# Side-chain changes in a minibinder against GrpE

The target is the nucleotide exchange factor GrpE from Chitinophagaceae.

Target sequence: MQHTLAIINQVFEIKQKLEQDNLAGKFERNFNRLFSAFEEEGYTCNNPLGERYTDSRSDCTANIVGRESKNMMITQVIKPIIYQKENGALTLIQKGIVIVESK

Starting minibinder: GSKSSKTMKKIMEELIDLFEEMQELFGDSGDSDEFEKLAEEMEKEFNDEDFSGDISEIFMIILIGLARALRKFFA

Backbone model:
Amino acid sequence: MQHTLAIINQVFEIKQKLEQDNLAGKFERNFNRLFSAFEEEGYTCNNPLGERYTDSRSDCTANIVGRESKNMMITQVIKPIIYQKENGALTLIQKGIVIVESK
Amino acid sequence: GSKSSKTMKKIMEELIDLFEEMQELFGDSGDSDEFEKLAEEMEKEFNDEDFSGDISEIFMIILIGLARALRKFFA
């Protein structure tokens, strides 16, 4: 379990690096199959990039850059949100670690 | 169990495929020897009858190698 989380986090980081350099499309099938295999092991990985951040969401730990406002957006994702499926129910096992900015 | 082991093997195969695709893309950059050494180590571990290594450690070695290759390509 702990090793699986480390693997998922590392794969996510590699995918993000490729996205930053506009290369992710070349490996899209590889990453899709990898994350599908993680789901077969019971792990759902969510990337909250571009989503609104509010204090009411409990699935992320936010690092605020700049002034706070009512319109805060997730502009960078350091670690994804990871759920583990157990008996048909999803349990949050890793909060996303994100950077949020006023938009 | 055996389902978990099959899925971890599938994950390893996809990581190897990703590594090979990246090696093909980045091999013209002049640092392909590190990719080839890593691929040889991975194939040896994967096909060894006495495979005794922690499967998670092998995955981390593969992932670190991929991350290192990416840093060299964009450095």

All structures and binding outcomes here are computed, with each verdict resting on a modeled interface's score rather than a measurement.

## L25F/F59I/G65Y

The mutant L25F/F59I/G65Y is far superior to the starting design by the score and becomes the current lead. On binder helix 1, Phe25 keeps leucine's contacts with target Lys26 and Phe27 and also reaches Leu23. On helix 3, Ile59 still meets target Ile7, while position 65 makes no lasting contact before or after. Binder Glu14 and Glu21 gain hydrogen bonds to target Asn30. The ring's wider hydrophobic coverage may help, but no change can be credited alone.

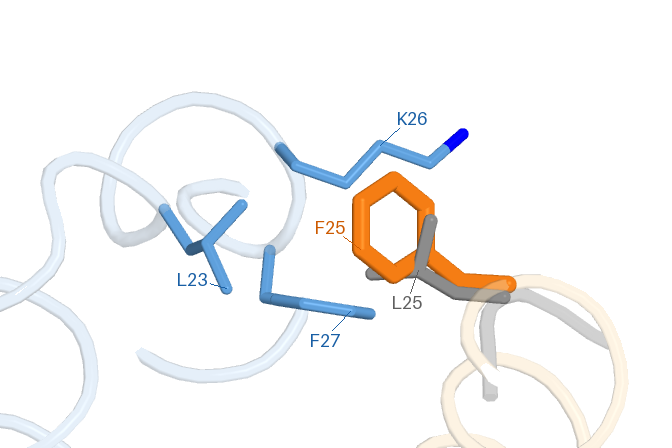
L25F beside target Leu23, Lys26 and Phe27, with the old side chain gray, the new one orange and target residues blue. Dashes in these pictures mark polar contacts in a single prediction; the discussion ignores those that don't recur across predictions.

## T7R/D17S

By the score, T7R/D17S is far inferior to the current lead. In helix 1, Thr7 touches target Ala37 and Glu41, whereas arginine keeps only Glu41 and forms no salt bridge. Binder Ser4 and Glu14 also lose hydrogen bonds. Position 17 only grazes target Asn30 either way, so arginine seems the likelier cause.

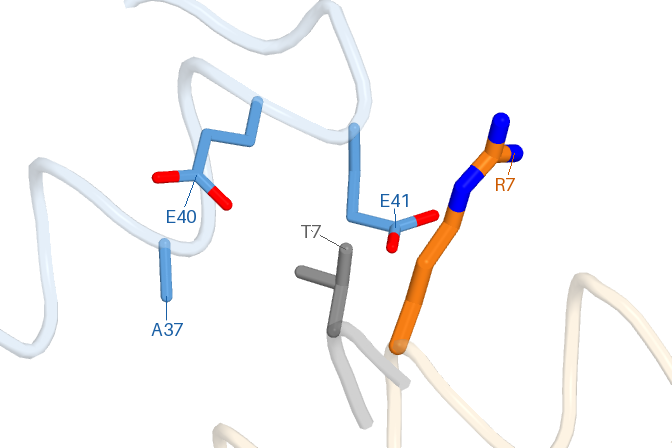
T7R with target Ala37, Glu40 and Glu41.

## K10Y/F26E

K10Y/F26E proves inferior by the score. Binder position 10 trades a salt bridge with target Glu40 for packing against Arg33 and Ala37. Position 26 lets go of target Leu23, and the neighboring binder Phe25 loses target Phe27. A carboxylate is probably a poor match for this nonpolar patch, though the missing salt bridge may matter too.

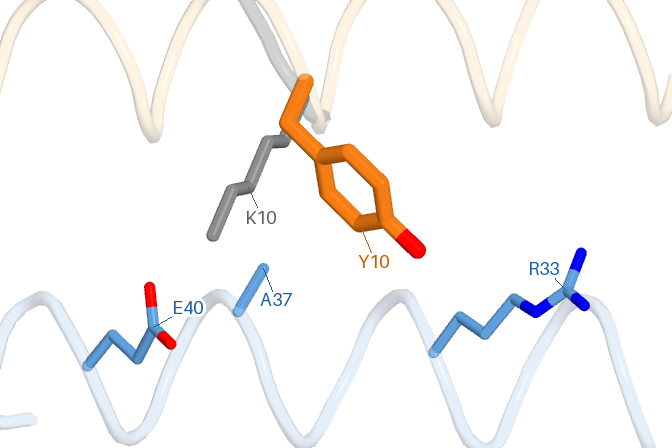
K10Y near target Arg33, Ala37 and Glu40.

## E14A/L18A

With E14A/L18A, the design is far inferior by the score and cannot be placed reliably on the target. In the current lead, binder Glu14 hydrogen-bonds to target Asn30 and lies against Arg33 and Leu34, while binder Leu18 meets target Phe27, Asn30 and Phe31. Two alanines presumably leave the middle of helix 1 with too little to pack.

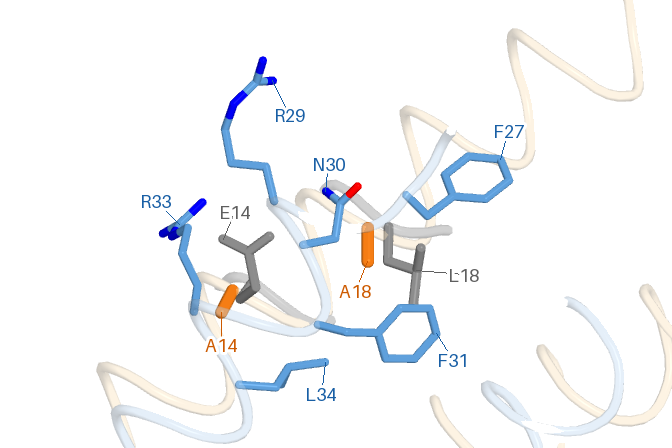
E14A/L18A with target Phe27, Asn30, Phe31, Arg33 and Leu34.

## I11L/F26L/F74W

The score rates I11L/F26L/F74W far inferior. Beforehand, binder Ile11 sits against target Ala37 and Phe38, binder Phe26 against target Leu23, and binder Phe74, in the terminal loop, against target Asp21 and Leu23. The mutant's position is uncertain, so its contacts cannot be read. Every change preserves hydrophobic character, which suggests that shape matters as well.

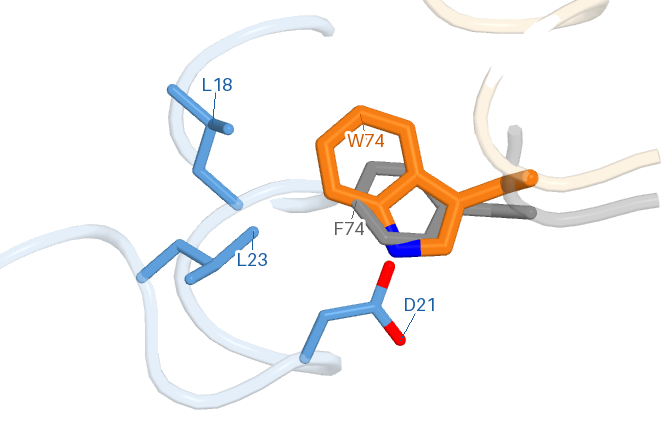
F74W beside target Leu18, Asp21 and Leu23.

## E21D/F35A

E21D/F35A comes out inferior by the score. Binder Asp21 retains glutamate's packing with target Phe27 and its hydrogen bond to Asn30, and position 35, in helix 2, has no persistent target contact. Elsewhere, binder Glu14 loses its hydrogen bond to target Asn30, and binder Leu63 loses target Val11. Removing the ring might loosen the binder's own fold, but contacts at the changed positions do not explain the result.

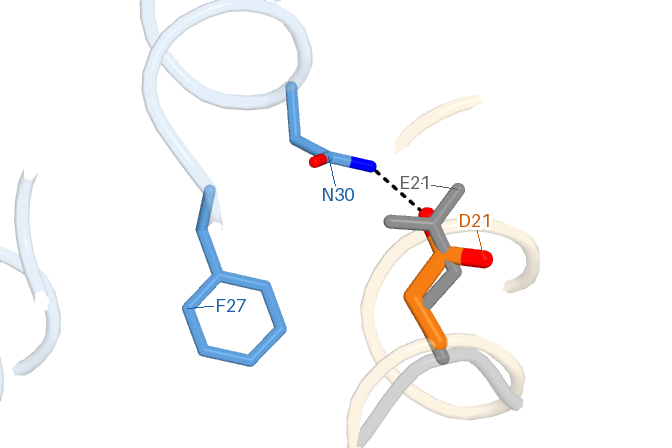
E21D with target Phe27 and Asn30.

## L15N/L66I

The L15N/L66I mutant is far inferior by the score, with no dependable model of the complex. In the current lead, binder Leu15 rests on target Leu34 and binder Leu66 on target Ile14. A polar amide may be costly to bury, and isoleucine branches closer to the backbone than leucine, so either change could upset the packing.

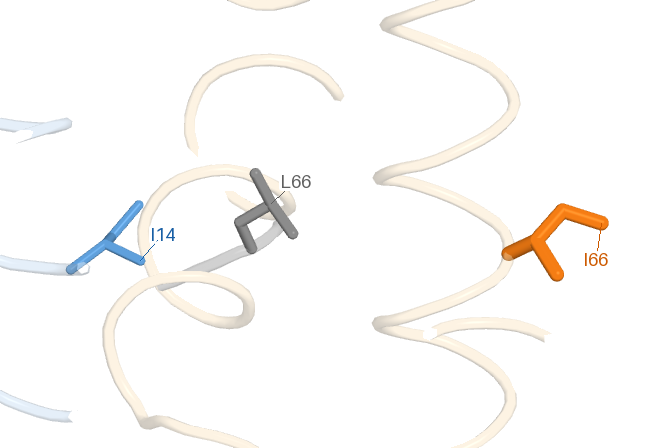
L66I near target Ile14, with the mutant laid onto the earlier design's pose.

## L15Y/F74H

L15Y/F74H is also far inferior by the score, and its binding geometry is unresolved. Tyrosine may be too bulky or polar where binder Leu15 meets target Leu34. Histidine offers less nonpolar surface where binder Phe74 meets target Asp21 and Leu23. The two effects cannot be separated.

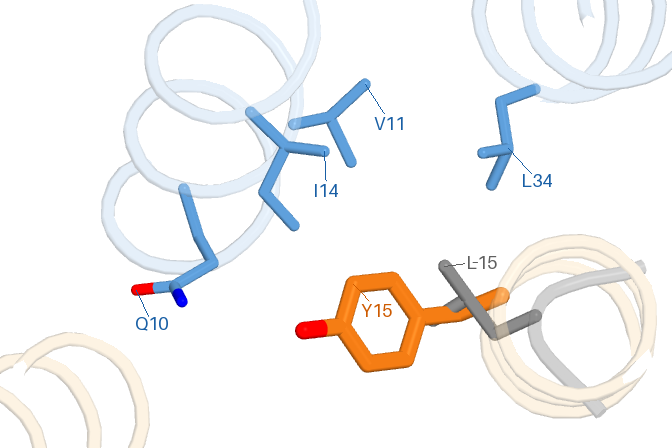
L15Y with target Gln10, Val11, Ile14 and Leu34.

## T7W/L63M

Combining the changes T7W/L63M gives a design inferior by the score. Binder Trp7 gives up target Ala37, keeps Glu41 and adds Thr4 and Phe38. Binder Met63 preserves leucine's contacts with target Ile7, Gln10 and Val11. Packing grows around helix 1, but binder Ser4 and Glu21 lose hydrogen bonds and Met60 leaves target Ile7. These mixed shifts offer no clear explanation.

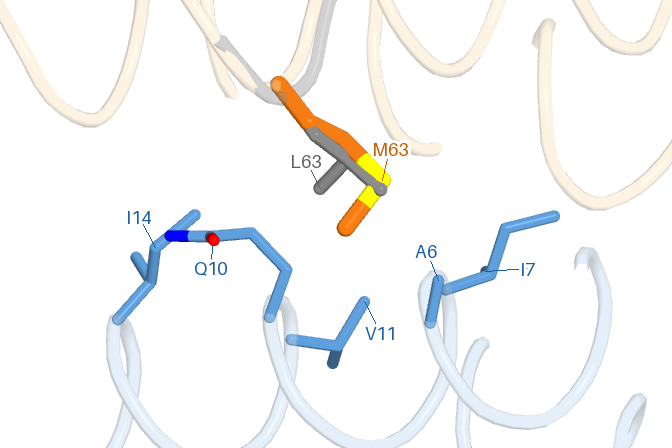
L63M among target Ala6, Ile7, Gln10, Val11 and Ile14.

## T7F/M60F

T7F/M60F is superior by the score, and both changes join the current lead. Binder Phe7 keeps threonine's packing with target Ala37 and Glu41 while adding Thr4 and Phe38. Binder Phe60 adds target His3 to methionine's Ala6 and Ile7. Broader packing plausibly outweighs the hydrogen bonds lost from binder Ser4 and Glu14. Phenylalanine may fit position 7 better than tryptophan, although their partner changes differ.

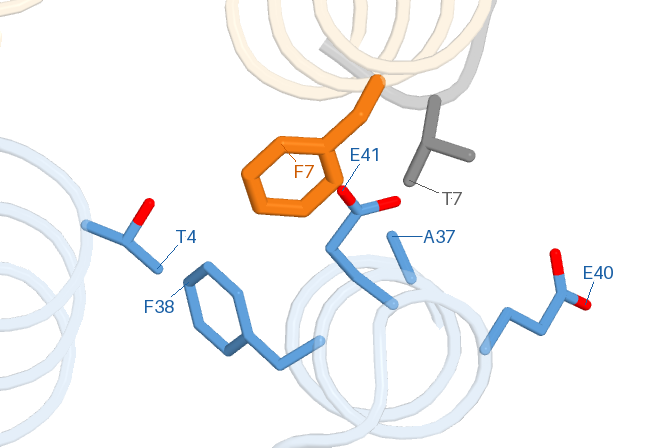
T7F with target Thr4, Ala37, Phe38 and Glu41.

## E21S/M22V

Against the updated lead, E21S/M22V is inferior by the score. Both helix 1 positions still touch target Phe27, but binder Phe7, Leu63 and Leu70 lose target Ala37, Ile7 and Ile14, respectively. New contacts appear near the binder's C-terminus, so the shorter side chains may let it settle differently.

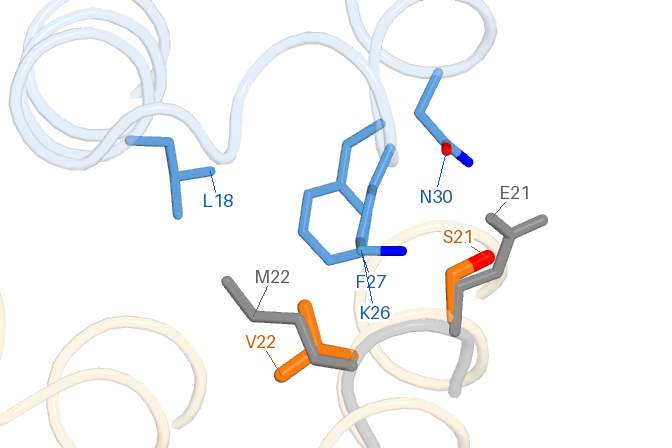
E21S/M22V near target Leu18, Lys26, Phe27 and Asn30.

## E14S/F60Q/L63T

The score finds E14S/F60Q/L63T inferior. Binder Ser14 keeps target Leu34 but loses Arg33. On helix 3, Gln60 forfeits the ring's contacts with target His3, Ala6 and Ile7, and binder Thr63 only brushes target Ile7 and Gln10. Smaller polar residues probably cover this surface poorly, and a new salt bridge from binder Asp17 to target Arg33 does not make up the difference.

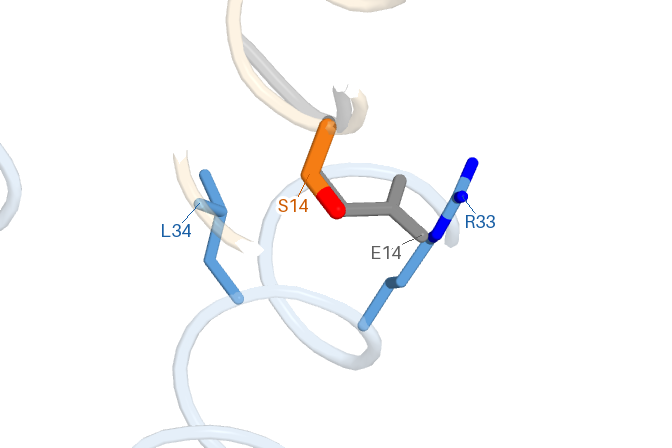
E14S beside target Arg33 and Leu34.

## K3N/L18Q/S56E

K3N/L18Q/S56E is far inferior by the score and yields no trustworthy placement. In the current lead, binder Lys3 skims target Glu41, and binder Ser56 touches target His3. Binder Leu18 lies against the rings of target Phe27 and Phe31. Losing that leucine is a plausible cause, consistent with the earlier alanine mutant, though neither mutant isolates it.

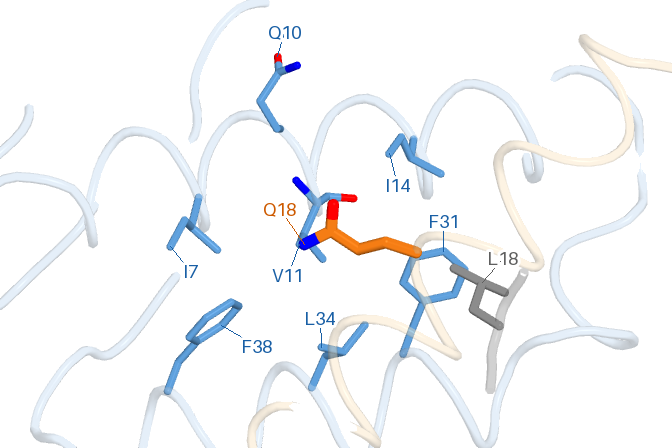
L18Q, with the mutant laid onto the earlier design's pose, alongside target residues including Phe31, Leu34 and Phe38.

## I11M/E21L

By the score, I11M/E21L is far inferior. Binder Met11 touches target Leu34 and Phe38 just as isoleucine does, and binder Leu21 keeps glutamate's contact with target Phe27. The contacts leave this large drop unexplained: keeping the same neighbors does not guarantee the same predicted affinity.

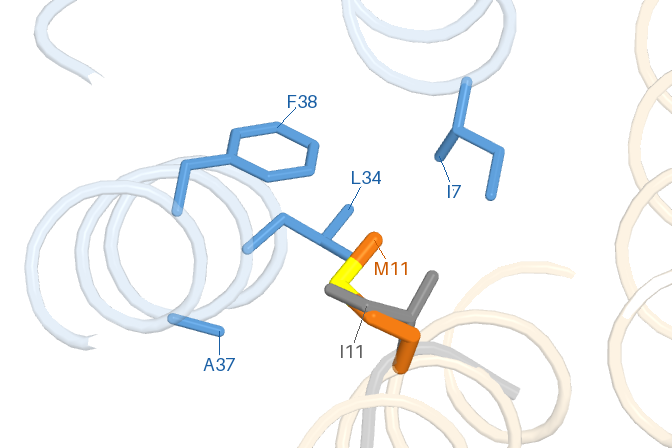
I11M with target Ile7, Leu34, Ala37 and Phe38.

## S56V/A67Q

The mutant S56V/A67Q is superior by the score and takes over as the current lead. On helix 3, Ala67 hardly reaches target Ile14, whereas glutamine packs against it and hydrogen-bonds to target Gln10, Glu13 and Lys17. An amide both donates and accepts hydrogen bonds, which suits these mixed partners. Binder Val56 keeps serine's contact with target His3, while binder Lys10 loses its salt bridge to target Glu40. The new network may contribute, but valine's share is unknown.

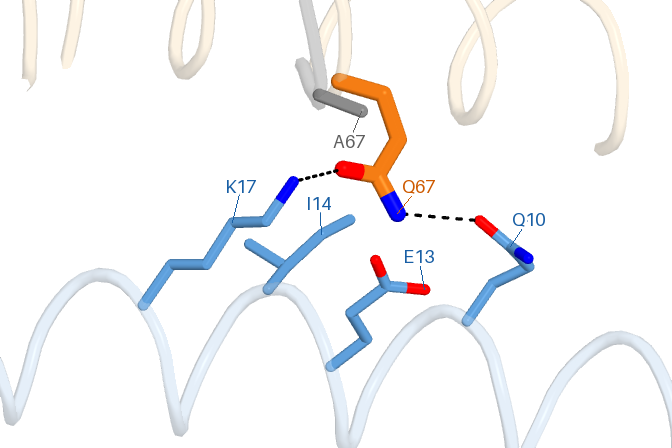
A67Q among target Gln10, Glu13, Ile14 and Lys17.

## E14D/F74K

E14D/F74K turns out inferior by the score. Binder Asp14 replaces packing against target Arg33 with a salt bridge and keeps Leu34. Binder Phe74 covers target Leu18, Asp21 and Leu23, but lysine only grazes Gln20 and Asp21. Binder Gln67 also loses its bond to target Glu13. The lost aromatic cover may be the main cost, even though binder Phe26 gains contacts on that patch.

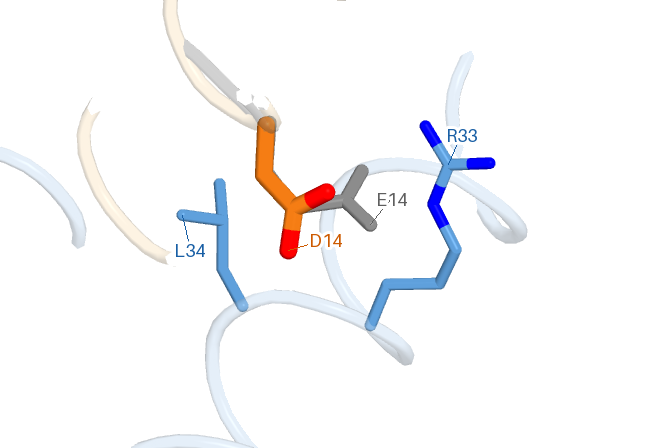
E14D with target Arg33 and Leu34.

## K10R/E21D/S29E

K10R/E21D/S29E is about level with the current lead by the score and is not carried forward. Where binder Lys10 scarcely meets target Ala37, arginine packs against it and forms a salt bridge with target Glu40. Binder Asp21 keeps target Phe27 and adds a hydrogen bond to Asn30, while loop position 29 stays out of the interface. Desolvation, or binder Ile11 losing target Leu34, may offset the polar gains.

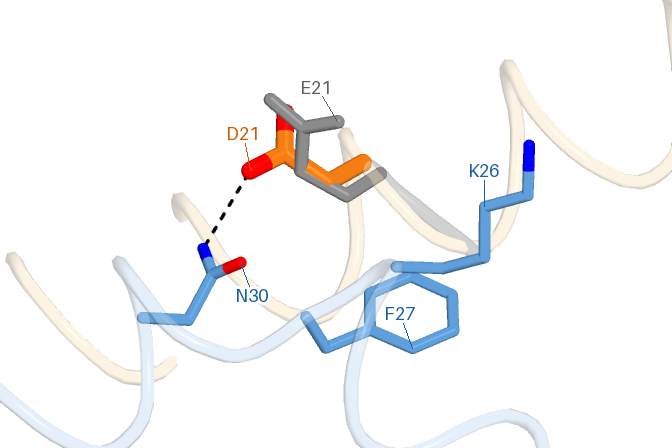
E21D near target Lys26, Phe27 and Asn30.

## The final design

The best design carries T7F/L25F/S56V/F59I/M60F/G65Y/A67Q. It is far superior to the start by the score, and its interface is confidently predicted.

Final sequence: GSKSSKFMKKIMEELIDLFEEMQEFFGDSGDSDEFEKLAEEMEKEFNDEDFSGDIVEIIFIILIYLQRALRKFFA

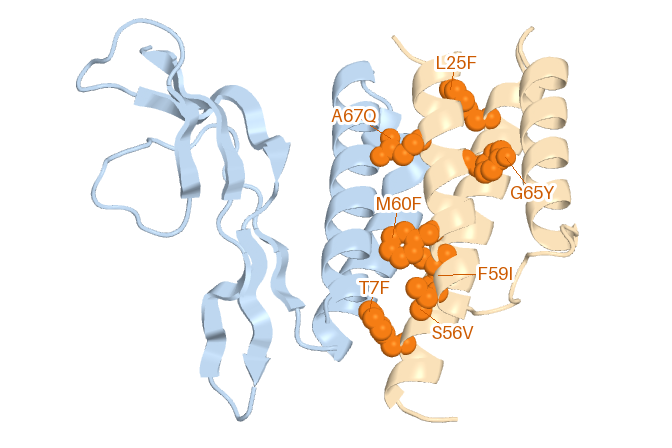
The final complex, with the target pale blue, the binder pale orange and side chains that differ from the start as orange spheres.

## What GrpE wants from a binder

The predictions favor a largely hydrophobic face across binder helices 1 and 3, although every mutant combines changes, so single-position preferences are inferences. On helix 1, they favor phenylalanine at 7 and 25, toward target Phe38 and Leu23, respectively. Between these, binder Ile11 and Leu15 cover target Leu34, and binder Leu18 and Met22 meet target Phe27. Glutamate serves at binder positions 14 and 21, with aspartate at 21 tolerated in one combination.

On helix 3, the favored designs place Val56, Ile59, Phe60 and Leu63 over the target stretch from His3 to Gln10, and binder Leu66 and Leu70 against target Ile14. Binder Gln67 supplies an amide for target Gln10, Glu13 and Lys17. Binder Phe74 closes the interface over target Leu18 and Leu23.

The predictions disfavor small, polar or charged replacements for the hydrophobic contacts, especially at binder positions 15, 18 and 74. Even conservative replacements of binder Ile11 appear only in far inferior mutants, and an extra salt bridge is no assurance of stronger predicted binding.